Side-chain swaps in an antibody Fv against a LytTR-type domain protein

The starting design was an antibody Fv of 226 residues, modelled against an HTH LytTR-type domain-containing protein from Ligilactobacillus equi. Every structure and binding outcome here was computed, and none was measured.

Target sequence: MKIRFKKVSGMKIGDIFVEISAREYNQQVQKLEVKLQEPNDINIKVDGRVVKILLKELESVEVLGDYLKLYPQGLLFRGTLSQFLTRLPLNFIQVSRSTVINLNFLQKVEPALSGNKIAKLYSGQPVSISRRYWKDVRERILQ

Starting design: VH: EVQLVESGGGLVQPGGSLRLSCAASGFTYDLPVDHWVRQAPGKGLEWVAATNASIDGTTYADSVKGRFTISADTSKNTAYLQMNSLRAEDTAVYYCARKGLPPPGALYYWGQGTLVTVSS VL: DIQMTQSPSSLSASVGDRVTITCRASQSIKNGLAWYQQKPGKAPKLLIYSATSLQSGVPSRFSGSRSGTDFTLTISSLQPEDFATYYCQQYYSKPTFGQGTKVEIK

Co-folded model of the target and the binder:
């Protein structure tokens, strides 16, 4: 497989077009398409607009009424936490009824007075891990 | 440079005990997860145990539960595998391993392995 | 425990050949799958994580794919240094490995 870069000065900053040239559509082409579509991002609807979210930058998701709030982006979109989590890769885990965190941002876990645990994220944001979720969170950290 | 070095392997009789050590160096993150993976001669890989001392968490394969104890000393950056009631089928090369940074779930760092032989 | 069924157990191939190795999980593991390469007398080396992500420093001839619970490692053009044993491993739950696939020179 040959890869060539072509500078296209008229393209929107951040846009990349990938063209796959092959004699025929086969398993190799299909696999390359799947790899290029590897979930580095997801699309969500914000006020009727499609917004792309980079998963490596997504630290946490919090329920706010009928909405999910994304951190640090600050975006709100309508949905349920359980359905959204099914679209996220394995490093995202639910830590309470209302919160999902990205384990890639987890700095440490400390006890809380309530008997809950506190997840300290690299941003400095503390996030409560409820007792109900601790067993699953602990097992995922150990994986 | 990141390194994992196992020690403590050797020859032991069935029913005996042995303690393996895994000394780690060059790691700078706060949430290390230490794994042990073994490989019997001519056989495939078998995960054995994992620990994270920061969360006081341990987990074991069913084949070793109740006989092996994994631990870590964070001040020495060393993980241990205490193996009791050893059986012939525990004969293997034992590798220590750690996840990458941040923890992607896959074992990126591996030691060289230490041989444990359980034989009469 | 989640069983990983790896096939084939061995294969013979020539330099330049396209090699495909498959693992099937006994239940959904999302993208929680890694591929390792192991040469005799050496520790395993991580090739692919998250089912499809190429580890840094691994040649681009290695690729991983997922279709449901079926996972595939492909070597697009086999090189002399690729003759080794390959293992899949799930880390969605308590880790388990496939049985291994030995890739031999023909």
């Amino acid at each position: 497989m040959k890869i060539r870069f072509k500078k296209v000065s008229g393209m929107k900053i951040g846009d990349i077009f990938v063209e796959i040239s092959a004699r025929e559509y086969n398993q190799q082409v299909q696999k390359l398409e799947v790899k290029l579509q590897e979930p580095n991002d997801i699309n969500i609807k914000v006020d009727g607009r499609v917004v792309k979210i980079l998963l490596k930058e997504l630290e946490s998701v919090e329920v706010l009424g009928d909405y999910l709030k994304l951190y640090p982006q600050g975006l709100l979109f309508r949905g349920t936490l359980s359905q959204f989590l099914t679209r996220l890769p394995l490093n995202f885990i639910q830590v309470s009824r209302s919160t999902v965190i990205n384990l890639n941002f987890l700095q440490k876990v400390e006890p809380a007075l309530s008997g809950n645990k506190i997840a300290k994220l690299y941003s400095g944001q503390p996030v409560s891990i409820s007792r109900r979720y601790w067993k699953d969170v602990r097992e995922r950290i150990l994986q | 440079e990141v390194q994992l070095v196992e020690s403590g392997g050797g020859l032991v009789q069935p029913g005996g005990s042995l303690r393996l050590s895994c000394a780690a160096s060059g790691f700078t993150y706060d949430l290390p997860v230490d794994h042990w993976v073994r490989q019997a001669p001519g056989k495939g890989l078998e995960w054995v145990a994992a620990t994270n001392a920061s969360i006081d968490g341990t987990t074991y394969a069913d084949s070793v539960k109740g006989r092996f104890t994994i631990s870590a000393d964070t001040s020495k950056n060393t993980a241990y595998l205490q193996m009791n009631s050893l059986r012939a089928e525990d004969t293997a090369v034992y590798y220590c391993a750690r996840k990458g940074l941040p923890p992607p779930g896959a074992l990126y760092y591996w030691g060289q392995g230490t041989l444990v032989t359980v034989s009469s | 425990d989640i069983q990983m069924t790896q096939s084939p157990s061995s294969l013979s191939a020539s330099v330049g050949d396209r090699v495909t190795i498959t693992c099937r999980a006994s239940q959904s593991i999302k993208n929680g799958l890694a591929w390792y390469q192991q040469k005799p007398g050496k520790a395993p080396k991580l090739l692919i994580y998250s089912a499809t992500s190429l580890q840094s420093g691994v040649p681009s001839r290695f690729s991983g794919s997922r279709s449901g619970t079926d996972f595939t490692l492909t070597i697009s053009s086999l090189q002399p240094e690729d003759f080794a044993t390959y293992y899949c491993q799930q880390y969605y739950s308590k880790p388990t490995f496939g049985q291994g696939t030995k890739v031999e020179i023909k």

Numbering runs sequentially along each chain and follows no antibody scheme. Binder residues are marked VH or VL.

VH sat against the target's C-terminal helix. VH L31 lay on target L106 and I141, VH V33 on I141 and L142, and VH I55 among V109, W134, R138 and I141. Around this largely hydrophobic patch, VH H35 and K99 hydrogen-bonded to the backbone of the target's last residues, and VH D30 to target Q107. VL Y91 and Y92 rested on target L90, whose backbone made a hydrogen bond with VL N31.

In trial 1, the predicted change in binding for VH G57L + VL S93K was a decrease. The glycine had grazed target R138 and L142, and the serine Q143. The variant could not be placed reliably, so its contacts were unknown. Either larger side chain may have crowded the interface.

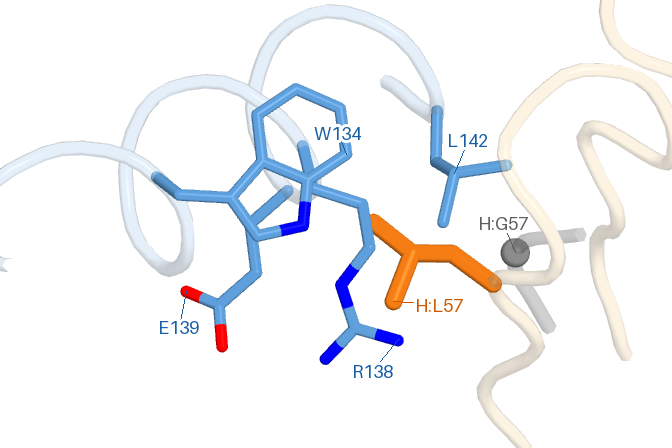
VH G57L with the variant overlaid on the earlier pose, showing the old residue in gray, the new in orange, and target W134, R138, E139 and L142 in blue. These views use one predicted model apiece and draw its polar contacts as dashes; a bond that most other predictions lack is treated as absent in the text.

In trial 2, predicted binding with VH Y29T + VL Y92W worsened. VH Y29 had only brushed target Y122, whereas VL Y92 had leaned on L90. Again no trustworthy pose emerged. A bulkier ring might fit poorly against L90, but the two swaps could not be judged separately.

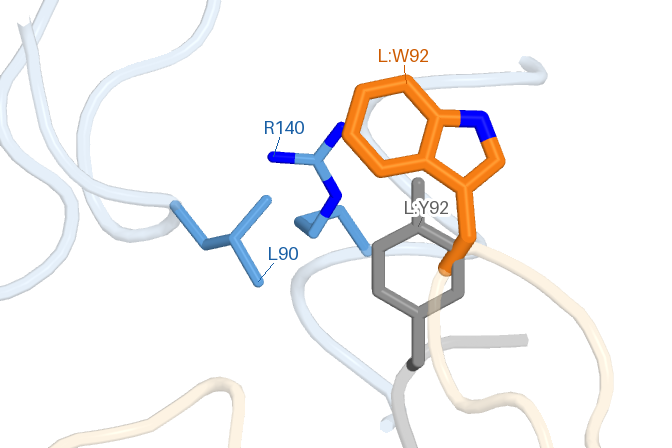
VL Y92W beside target L90 and R140.

In trial 3, computed affinity for the target after VL N31D improved. The pose shifted, and the aspartate kept the hydrogen bond to the target's L90 backbone while also settling against P89. Aspartate has nearly the shape of asparagine, so it could plausibly add a charge without needing more room. This became the best design so far, and VL D31 was carried forward.

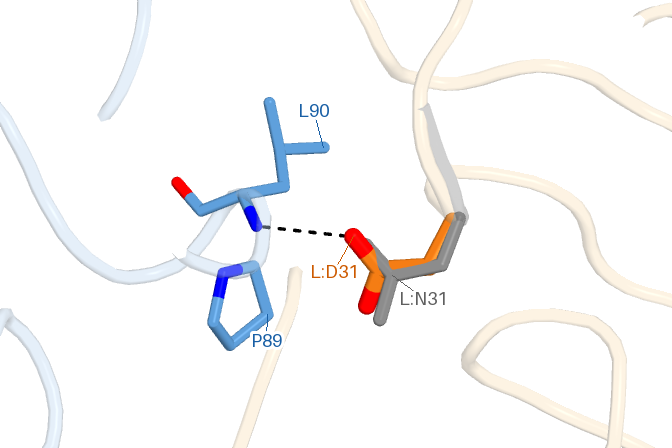
VL N31D near target P89 and L90, with the old binder overlaid on the new pose.

In trial 4, introducing VH G105N left predicted affinity about unchanged. The glycine had skimmed target Q143, and the asparagine found no lasting partner for its amide. Elsewhere, VH L31 traded target K108 for I141. The swap was not kept.

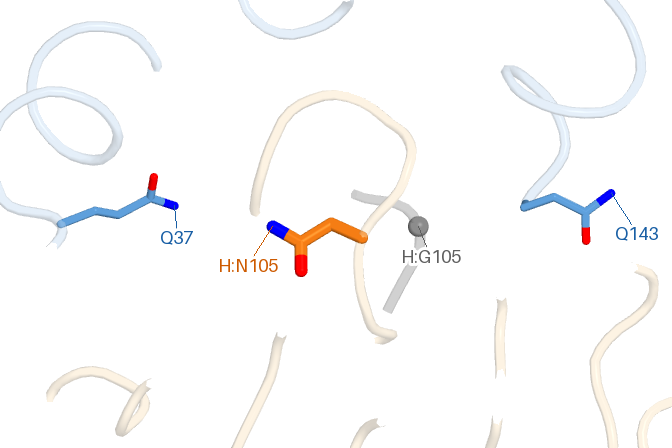
VH G105N with target Q37 and Q143.

In trial 5, once VH G57D + VH P102L was made, the binder was expected to grip far more loosely than the best design so far. Yet the aspartate formed a salt bridge with target R138. Where the proline had rested on target V34, the leucine met Q30 and N104 and hydrogen-bonded to Q30 through its backbone. However, VH K99 lost its bond to the target's I141 backbone, and VH L31 left K108. Removing a rigid proline may have rearranged CDR-H3, though the aspartate could also have been responsible.

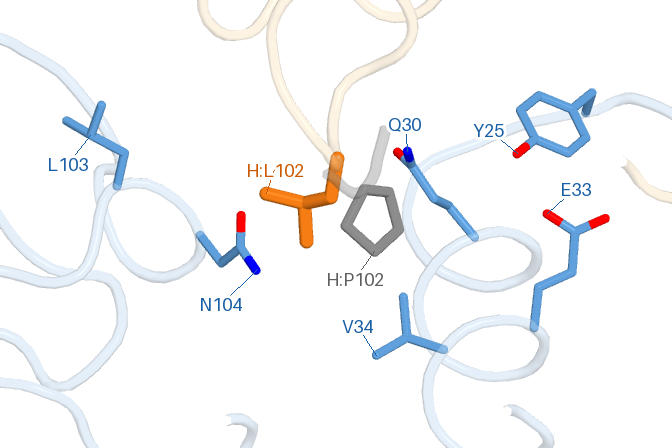
VH P102L among target Y25, Q30, E33, V34, L103 and N104.

In trial 6, the computed change in binding for VH Y29F was negligible. The tyrosine had made no consistent contact, so its hydroxyl was probably dispensable, and the phenylalanine only grazed target Q27 and Q30. VH P104 gained a contact with target R140. The swap was set aside.

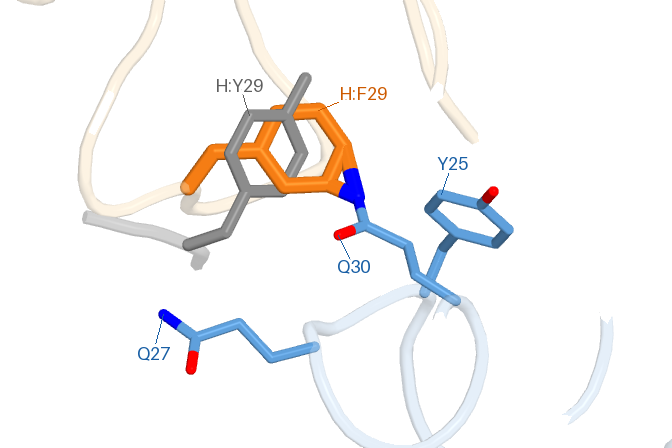
VH Y29F with target Y25, Q27 and Q30.

In trial 7, predicted binding with VH Y29W + VH N52S improved greatly. The swapped residues' own contacts did not explain this: neither ring at VH 29 engaged the target steadily, and both residues at VH 52 merely brushed target L142. The pose shifted, however. VH L31 moved from target K108 to I141, and VH I55 picked up L142. Better seating on the hydrophobic patch was a plausible cause, although neither swap could be credited alone. Both were carried forward in the new best design so far.

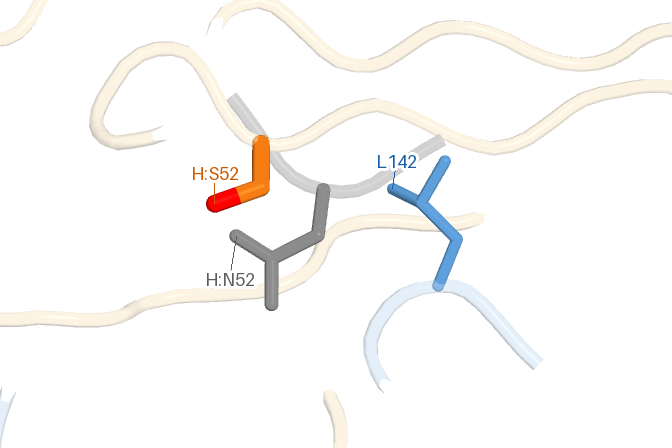
VH N52S beside target L142.

In trial 8, modelled affinity after VH P104V was essentially unchanged. The proline had lightly touched target N104. In a shifted pose, the valine lay against L103, and the backbone of VL L54 hydrogen-bonded to target Q37. These added contacts brought no clear benefit, and the proline stayed.

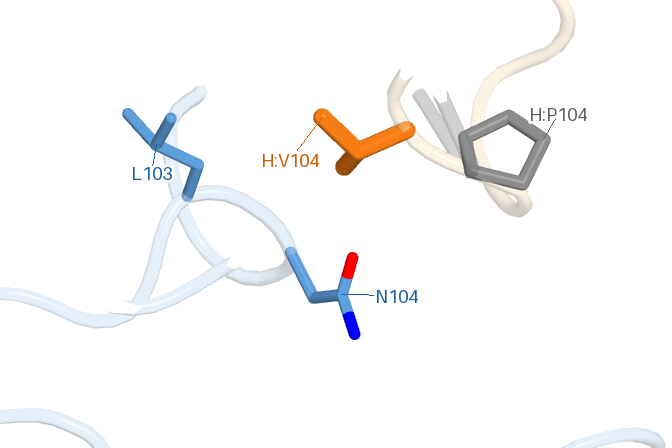
VH P104V near target L103 and N104, with the old binder overlaid on the new pose.

In trial 9, introducing VH D30E + VL D31N decreased predicted affinity. The longer glutamate stayed against target K108 and formed a salt bridge with it, but gave up the hydrogen bond to Q107. VL N31 kept the aspartate's contacts with target P89 and L90. Either the lost bond or the lost VL charge could have mattered.

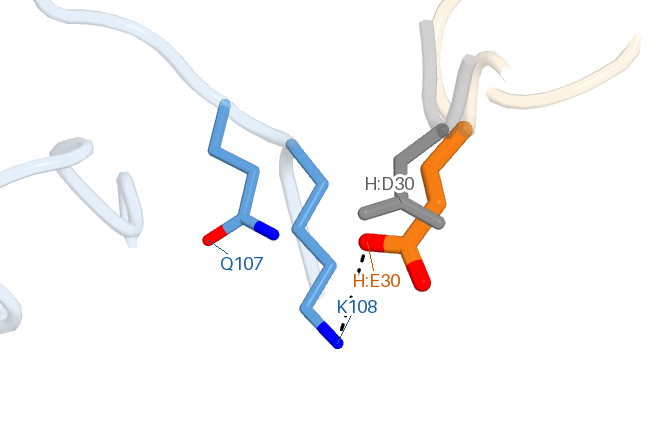
VH D30E beside target Q107 and K108.

In trial 10, once VH V33M was made, the binder was predicted to hold the target far more loosely than the best design so far. Methionine still touched target I141 and L142, but the pose moved. VH L31 slid from target L106 and I141 to Q107, and VH H35 lost its bond to the L142 backbone. New hydrogen bonds from VH S54 to the target backbone at Q107 and V109 did not compensate. The longer side chain probably pushed apart surfaces that compact valine had allowed to meet.

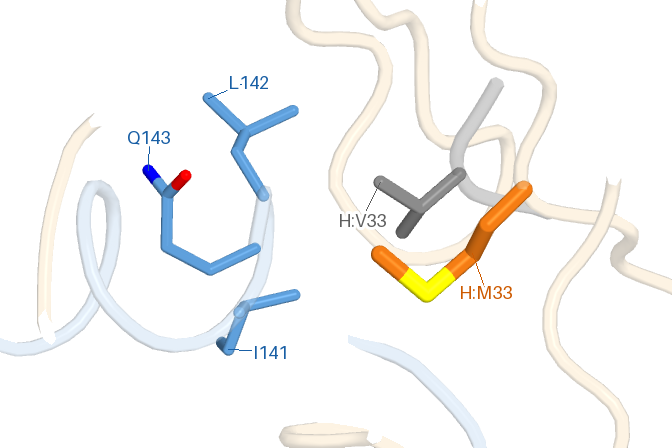
VH V33M with target I141, L142 and Q143.

In trial 11, the predicted change in binding for VH D30E + VH G100A was close to none. This time the glutamate bridged to target K108 while keeping the bond to Q107. Neither glycine nor alanine at VH 100 made a stable contact, and in the shifted pose VH P104 reached target L103 and R140. Surface salt bridges often gain little because water competes for both charges, which may have applied here. Neither swap was kept.

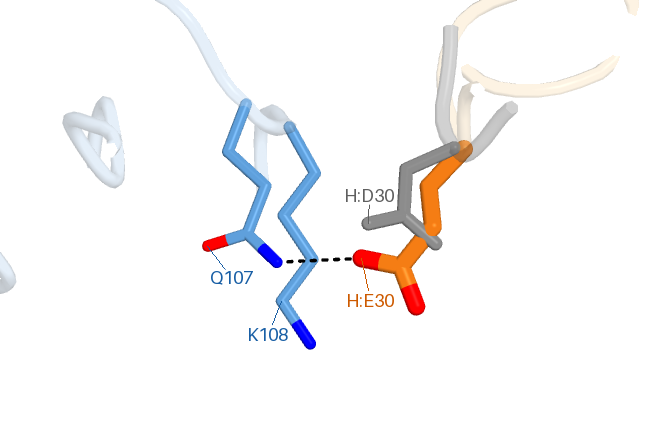
VH D30E near target Q107 and K108, with the old binder overlaid on the new pose.

In trial 12, computed binding with VH D56G + VH L101G held about level. The aspartate had only skimmed target R138, and the leucine Y122, so probably little was lost with them. VH G56 grazed target R138 and L142, while VH G101 had no regular partner. VH I55 let go of target L142, but VH P103 gained I141, and VH P104 gained L90 and L103. The pair was not adopted.

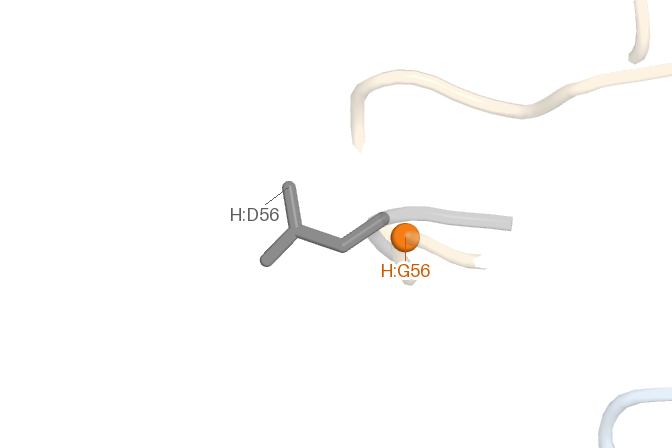
VH D56G, with no target residue near enough to be drawn.

In trial 13, predicted affinity after VL D31N was reduced. Asparagine preserved both the contact with target P89 and the bond to the L90 backbone, so the contacts did not explain the loss. This isolated reversal suggested that the negative charge itself helped, and it could also account for trial 9.

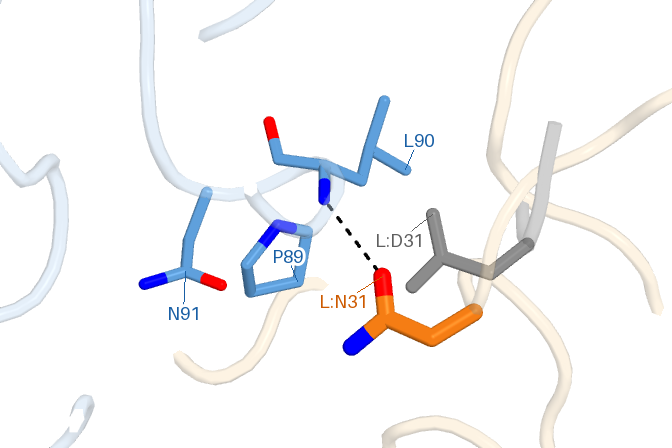
VL D31N with target P89, L90 and N91.

In trial 14, once VH S54G + VL D31N was made, the expected grip was looser than that of the best design so far. Glycine, like serine, only brushed target V109. The asparagine kept the bond to the target's L90 backbone but lost P89. Given trial 13, the VL swap was the likelier cause.

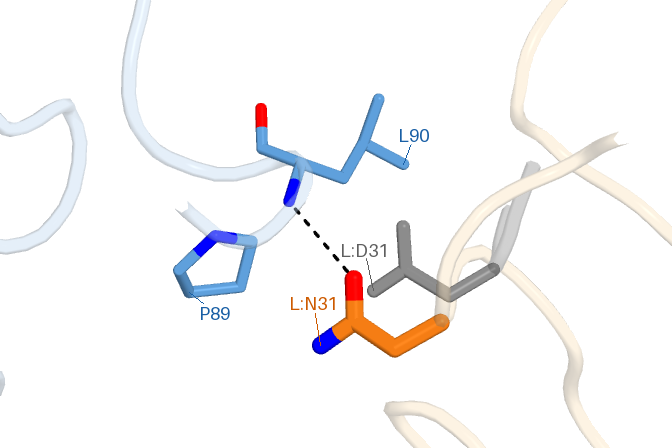
VL D31N beside target P89 and L90.

The best design overall came from trial 7 and carried VH Y29W + VH N52S + VL N31D. Its interface was modelled with confidence, and its predicted binding was far better than the starting design's.

Final design: VH: EVQLVESGGGLVQPGGSLRLSCAASGFTWDLPVDHWVRQAPGKGLEWVAATSASIDGTTYADSVKGRFTISADTSKNTAYLQMNSLRAEDTAVYYCARKGLPPPGALYYWGQGTLVTVSS VL: DIQMTQSPSSLSASVGDRVTITCRASQSIKDGLAWYQQKPGKAPKLLIYSATSLQSGVPSRFSGSRSGTDFTLTISSLQPEDFATYYCQQYYSKPTFGQGTKVEIK

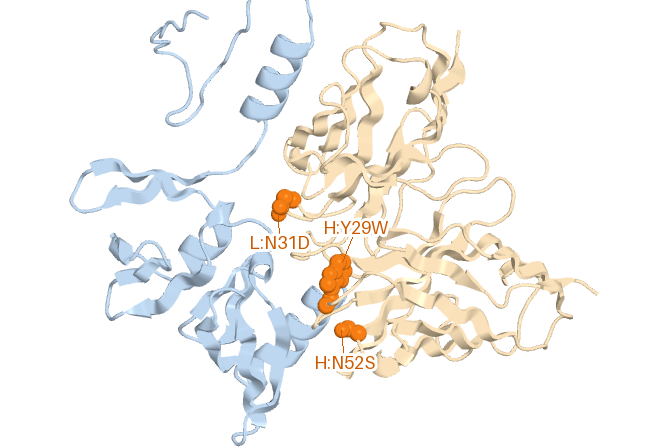
The whole final complex, with the target pale blue, the binder pale orange, and the side chains that differ from the start as orange spheres.

For this target, the predictions favored aliphatic side chains at VH L31, V33 and I55, covering the patch around target I141 and L142. VH H35 and K99 supplied hydrogen bonds to the neighboring target backbone, and VH D30 to Q107. Around target P89 and L90, the favored arrangement was tyrosines at VL 91 and 92 with aspartate rather than asparagine at VL 31. Tryptophan at VH 29 and serine at VH 52 were favored as a pair, despite little direct contact.

The predictions argued against methionine at VH 33 and, less certainly because those swaps came in pairs, against replacing VH G57, VH P102 or VL Y92. Added salt bridges and extra CDR-H3 contacts brought no predicted gain in the variants tried, so preserving the fit on the hydrophobic patch appeared to matter more.